Our target is a PRC-barrel domain-containing protein from unclassified Candidatus Saccharibacteria: MLLSFDRFLKQPVMSLQTGAELARTKDILVDPRNLTVVAYELDGTMLDERPSFLRVTDVREISNLGIIVDSSEEFVGLDDVIKLKEVYDFGFNLLGLAVVDDKEHKLGKITGYNLDGDSFTVAQLVVRRPLLKSLNETDLLIHRTQIVEVNNERIVVKSASDKSVVKESIREYANPFRASQRAQPEAIEQR

We began with this 64-residue minibinder: MSAIEELFRLFPKYSRKDQEEFVEFMARMYKKGELPPDSDEFQQFMELLEDNPELKEKFMSLLQ

This is the structural model for those sequences.
């Protein structure tokens, strides 16, 4: 099921052990190397440290009530998880990032994205064109299979006039963040 | 069994304080429109309240 990234912001994080609201989500930590969510950054007065995170692997369920976890003992800080600190230090942010096609046409800037709630992958980008000035401005919906390059300045996608078949899979794309991805099979989804 | 179903199964074992705080949370979610009345979560919650008149009364009073 695809869910807008907004569904994961300011969401209660609920304890299975007590039913308590332990925290709320305040940000989404996306790994630019594979466009997957690693963790949610948490906000709350009862957190033991700052920043605190809920890793997606510790999510029991995403429900209308919020995000269900076993307890606050699952929360981690940056010094607890090497991958978490690594991704945090990239400083990568999808929102506001420029999108161009592989013929250098500017497509716009990212205003949102849709997540697969089962795999925690960025499935689609919502792109608003900067040159449109009408109230009828229509956003572009870019599927992850169209992405050919990711870096901190922009995302490059296949041109609409390119008739090449793009398989829906975990994809190989040009990505400066992937220097050692081949040596980390646990981080690779195979389809 | 889903995690939310497990939460509702465990709910009778929570302390009364935790139960009351959960009822307060559910009332806030309902009033914000973030808990649809036709959702599985809301329907299961209302089933739990049928077995506990004091918590049901608390929930209904919070909706005023």
């Amino acid at each position: 099921m695809l869910l807008s990234f907004d569904r994961f912001l300011k969401q209660p994080v609920m304890s299975l052990q007590t039913g308590a609201e332990l925290a709320r989500t305040k940000d989404i930590l996306v790994d630019p190397r594979n466009l997957t969510v690693v963790a949610y950054e948490l906000d709350g007065t009862m957190l033991d440290e700052r920043p605190s995170f809920l890793r997606v692997t510790d999510v029991r369920e995403i429900s209308n009530l919020g995000i269900i976890v076993d307890s606050s003992e699952e929360f981690v800080g940056l010094d607890d998880v090497i991958k978490l600190k690594e991704v945090y230090d990239f400083g990568f942010n999808l929102l506001g990032l420029a999108v161009v096609d592989d013929k250098e046409h500017k497509l716009g800037k990212i205003t949102g994205y849709n997540l697969d709630g089962d795999s925690f992958t960025v499935a689609q980008l919502v792109v608003r064109r900067p040159l449109l000035k009408s109230l009828n401005e229509t956003d572009l919906l870019i599927h992850r299979t169209q992405i050919v390059e990711v870096n901190n300045e922009r995302i490059v996608v296949k041109s609409a006039s390119d008739k090449s078949v793009v398989k829906e899979s975990i994809r190989e794309y040009a990505n400066p963040f992937r220097a050692s991805q081949r040596a980390q099979p646990e981080a690779i989804e195979q389809r | 069994m889903s995690a939310i179903e497990e939460l509702f199964r465990l709910f009778p074992k929570y302390s009364r304080k935790d139960q009351e705080e959960f009822v307060e949370f559910m009332a806030r979610m309902y009033k914000k429109g973030e808990l649809p009345p036709d959702s599985d979560e809301f329907q299961q919650f209302m089933e739990l309240l049928e077995d506990n008149p004091e918590l049901k009364e608390k929930f209904m009073s919070l909706l005023q």

The site combined strand residues of the target, including P12, M14, R60, E61 and I68, with loops at L16 to E21 and around N64 and L65. The binder's first helix lay against L16, R60, E61 and I68, its second covered P12, M14 and L65, and its third reached N64. Every structure and binding outcome here was computed, and none was measured.

We first tried I4M, and the modelled variant seemed no different as a binder. In the first helix, isoleucine had rested on the target's L65. Methionine kept that contact, reached I68 and made a backbone hydrogen bond to E61, but binder F25 left L65, perhaps offsetting the gain. We kept isoleucine.

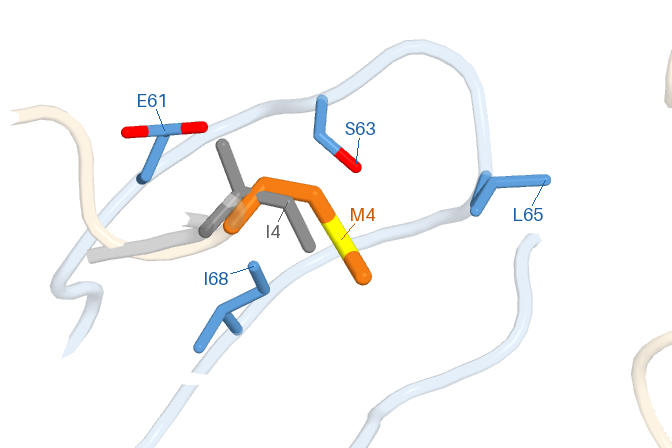
I4M near target E61, L65 and I68, with the old side chain gray, the new one orange and target residues blue. The close-ups each come from a single predicted structure, whose polar contacts are dashed; the discussion ignores those that don't recur across predictions.

D18N, in the second helix, was also predicted to be binding-neutral. Aspartate had only grazed the target's T18, whereas asparagine hydrogen-bonded to its backbone. Meanwhile, binder F22 lost touch with target G19. The starting design stayed.

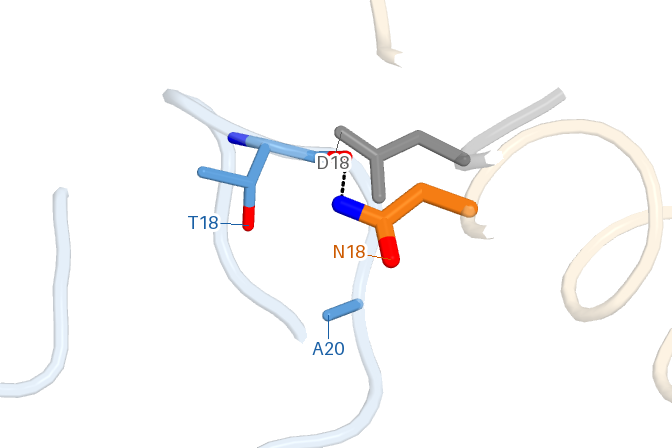
D18N beside target T18 and A20.

Introducing S2M severely impaired predicted binding. Serine, just ahead of the first helix, had scarcely met the target's E61, and the variant had no reliable pose. So faint a contact does not explain the loss.

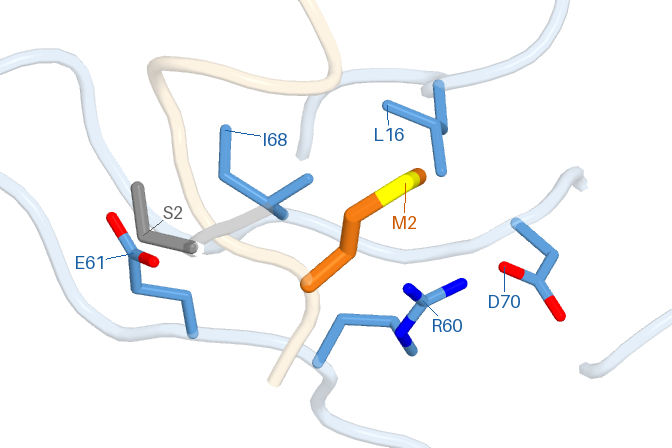
S2M, laid onto the earlier pose, near target R60, E61 and I68.

Applied to the best design so far, L7M made no appreciable difference to computed binding. This first-helix leucine had leaned on target L16, and the longer, flexible methionine also reached G19 and I68. Broader contact was not enough, and we retained leucine.

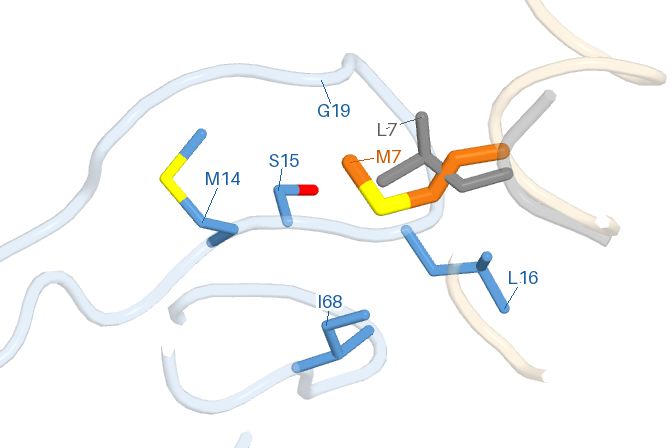
L7M among target L16, G19 and I68.

With L7Y/L10F/Y14L/L35W, predicted engagement of the target waned sharply. Binder L7 and L10 had flanked target L16, Y14 had hydrogen-bonded to its backbone and covered Q17 to G19, and L35 had met L65. No dependable pose emerged. Crowding by three aromatic rings or loss of the tyrosine's bond could be responsible, but we cannot separate them.

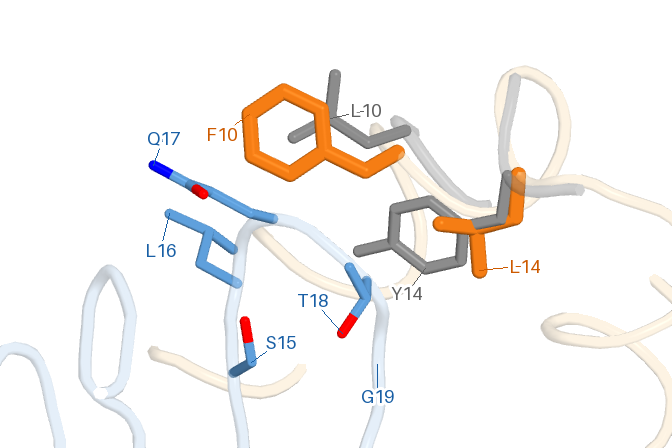
Y14L and L10F, laid onto the earlier pose, along target L16 to G19.

The modelled D18E/E34R/L35Q/S39G variant seemed a weaker binder. Glutamate at 18 settled against target T18, but the three loop positions, previously on L65 or grazing N64, made no lasting contact. Trading the nonpolar L35 for glutamine may have hurt, though that replacement was not isolated.

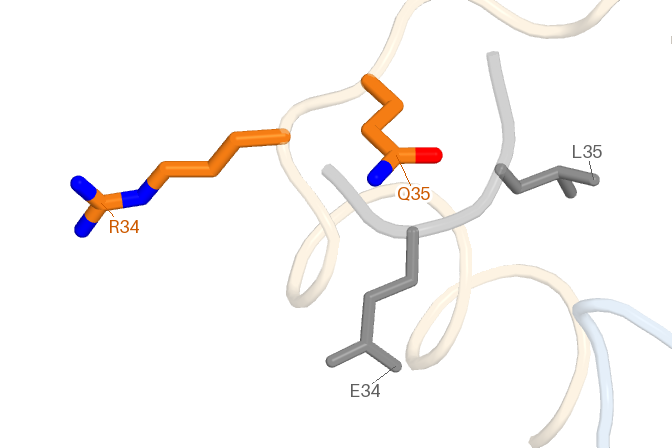
E34R and L35Q, with the old binder laid onto the new pose and no target residue close enough to draw.

L7Q/D18N/F25M/E34Q was predicted to hinder binding greatly. Q7 and N18 hydrogen-bonded to the backbone of target S15 and T18, respectively, while position 34 still only brushed N64. In the second helix, F25 had covered P12, M14 and L65, but methionine merely skimmed the last two. The new polar bonds may have been poor compensation for the ring.

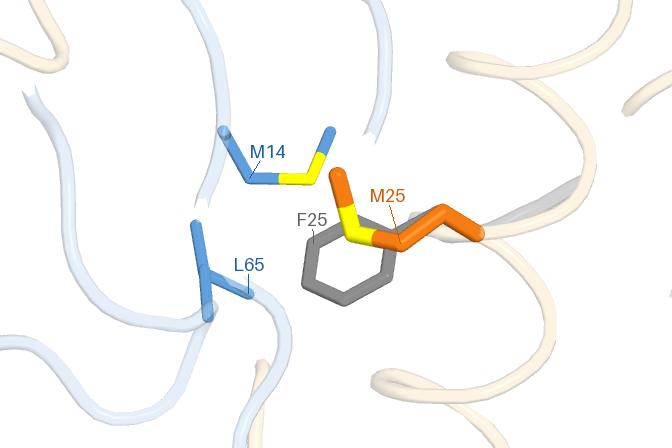
F25M near target M14 and L65, with the old binder laid onto the new pose.

Introducing E41D into the third helix left predicted binding essentially unchanged. Glutamate had hydrogen-bonded to target N64 and lain against L65. The shorter aspartate kept only L65, suggesting that the bond was dispensable. We still held the starting sequence.

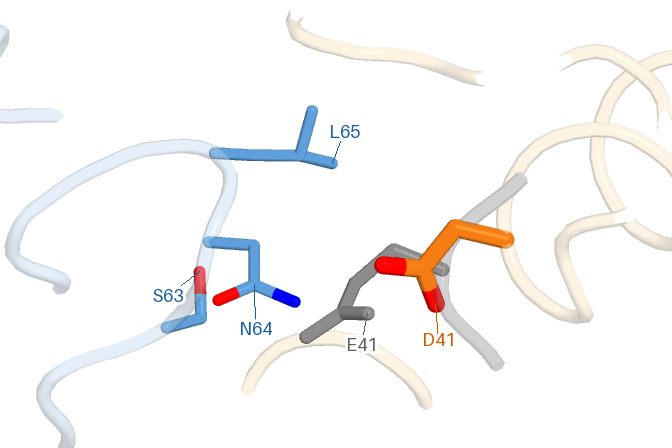
E41D beside target N64 and L65.

Applied to that sequence, M29Q favored binding in the prediction. This second-helix methionine had rested on target L65, while glutamine hydrogen-bonded to R24. An amide can accept a bond from arginine, which plausibly suited this polar edge of the site, even though binder F25 left L65. This became the best design so far, and we built on it.

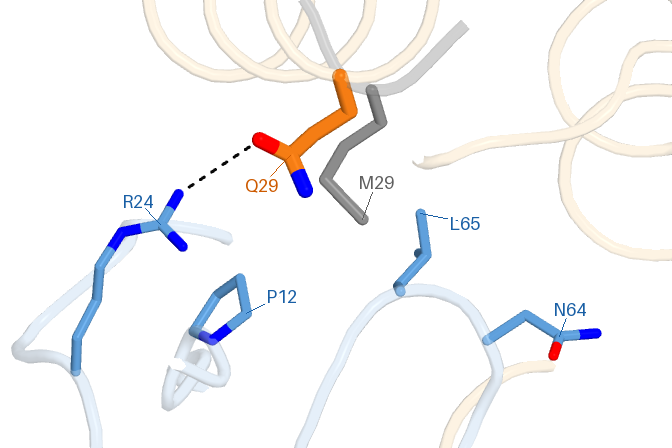
M29Q near target R24, N64 and L65.

With I4V/E6Y/D18R/R28Q added, computed engagement fell steeply. V4 touched target L65 and I68 but no longer E61, and R18 only grazed T18 and A20. Binder E6 and R28 had formed salt bridges with target R60 and E21, and neither neutral replacement could do so. Losing both pairs is a possible cause, though all four changes came together.

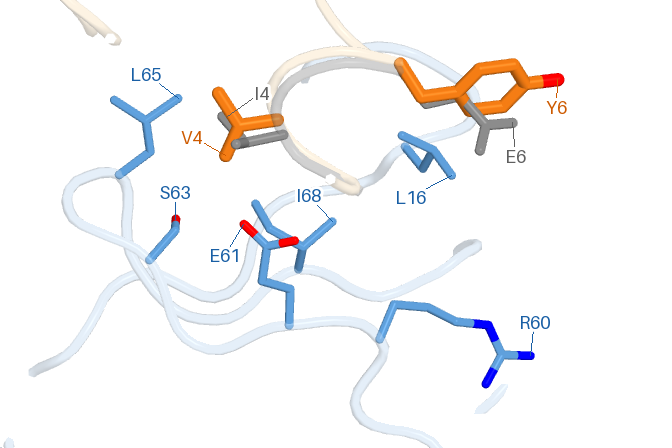
I4V and E6Y near target L16, R60, L65 and I68.

The D18M variant was modelled as a weaker binder. Aspartate now lay against target T18, and so did methionine, so the contacts offer no explanation. A short polar side chain may simply suit this spot better.

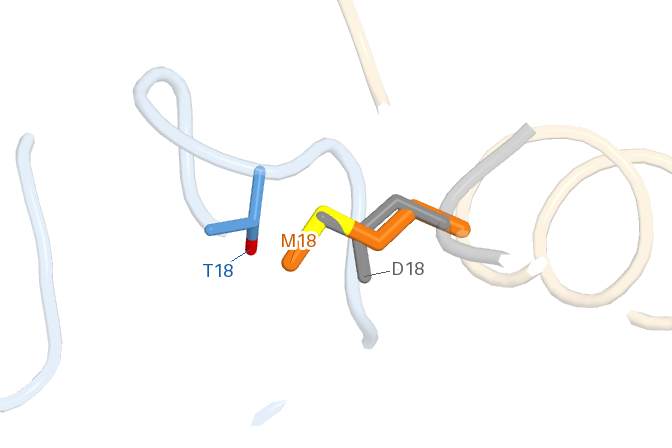
D18M beside target T18.

D18E/F22I/F25L/E41L strongly hindered predicted binding. E18 stayed on target T18, but I22 lost M14, L25 lost E21, and L41 gave up the hydrogen bonds to N64. The pose shifted, and the salt bridge from binder E6 to target R60 broke. Smaller side chains may have supported the interface less well than the two phenylalanines, although no single replacement can be blamed.

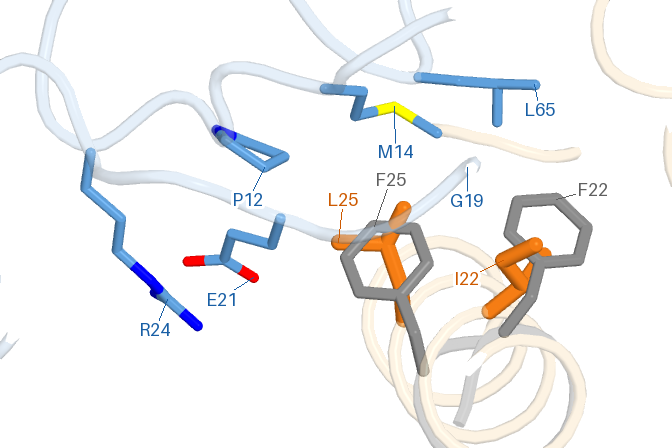
F25L and F22I near target P12, M14, G19 and E21.

Introducing L10I in the first helix impaired computed binding by a wide margin. Both isomers touched target L16, although elsewhere binder I4 left E61 and E41 lost its bond to the N64 backbone. Isoleucine branches closer to the main chain and may have seated the helix differently, but the contacts hardly account for the size of the drop.

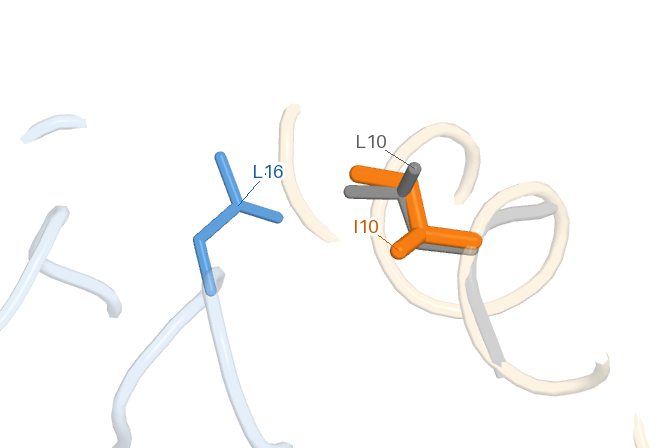
L10I against target L16.

Applied to the best design so far, F8H heavily disfavored predicted binding. Phenylalanine had made only glancing contact with target L65, yet histidine left no trustworthy pose. Perhaps this first-helix ring supported the binder's own core, a role less suited to a polar side chain.

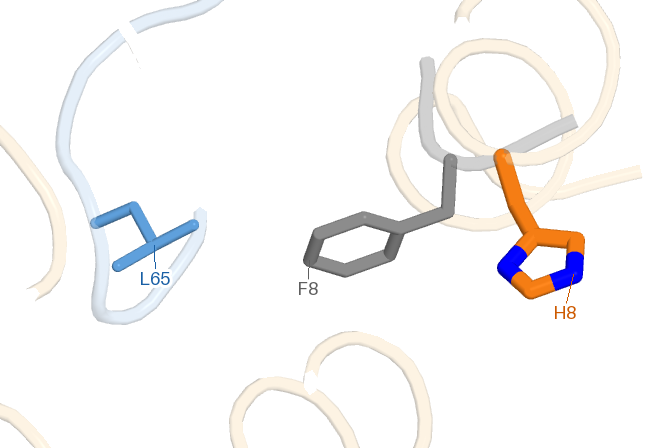
F8H near target L65.

With L7M/D18N/E34N/L48A, predicted engagement intensified. M7 extended from target L16 to G19 and I68, N18 hydrogen-bonded to the T18 backbone, and N34 settled on N64, which glutamate had only brushed. Position 48, in the third helix, had no steady target contact before or after. Binder Q29 now bonded to the backbone of target L65. L7M and D18N had each been neutral in the starting design, so we cannot assign the credit, and we kept all four.

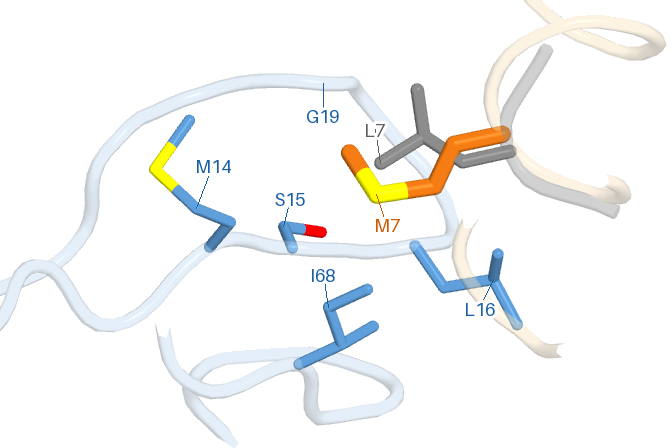
L7M against target L16, G19 and I68.

That design, carrying L7M/D18N/M29Q/E34N/L48A, was the best overall, with a confidently modelled interface and far better predicted binding than the start: MSAIEEMFRLFPKYSRKNQEEFVEFMARQYKKGNLPPDSDEFQQFMEALEDNPELKEKFMSLLQ

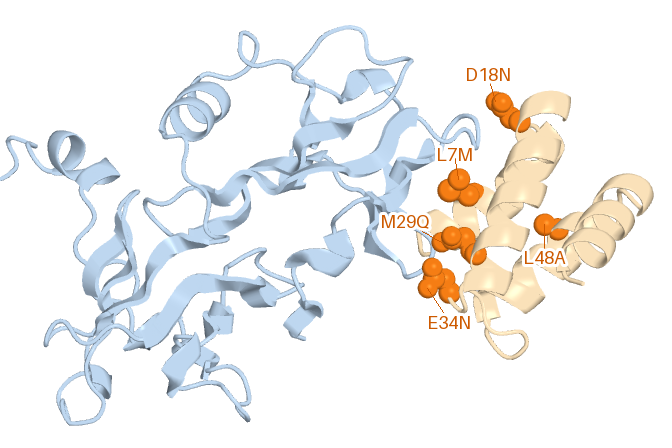
The final complex, with the target pale blue, the binder pale orange and side chains that differ from the start as orange spheres.

So what does this target want? The predictions favor nonpolar cover for its L16, I68 and L65, supplied by binder I4, leucine or methionine at 7, L10, M26 and L35. They favor keeping F22 and F25 over target M14 and P12, and Y14 along the L16 loop, though these rings were only replaced in combinations. Around that center they favor neutral amides. Glutamine at 29 was the only replacement to help on its own, and asparagines at 18 and 34 belonged to the best combination.

The predictions argue against methionine at binder positions 2 and 18, isoleucine at 10 and histidine at 8. More tentatively, they discourage crowding target L16 with aromatics or removing the charges of binder E6 and R28 together. An extra contact did not guarantee better computed binding, and residues that scarcely met the target could still matter a great deal.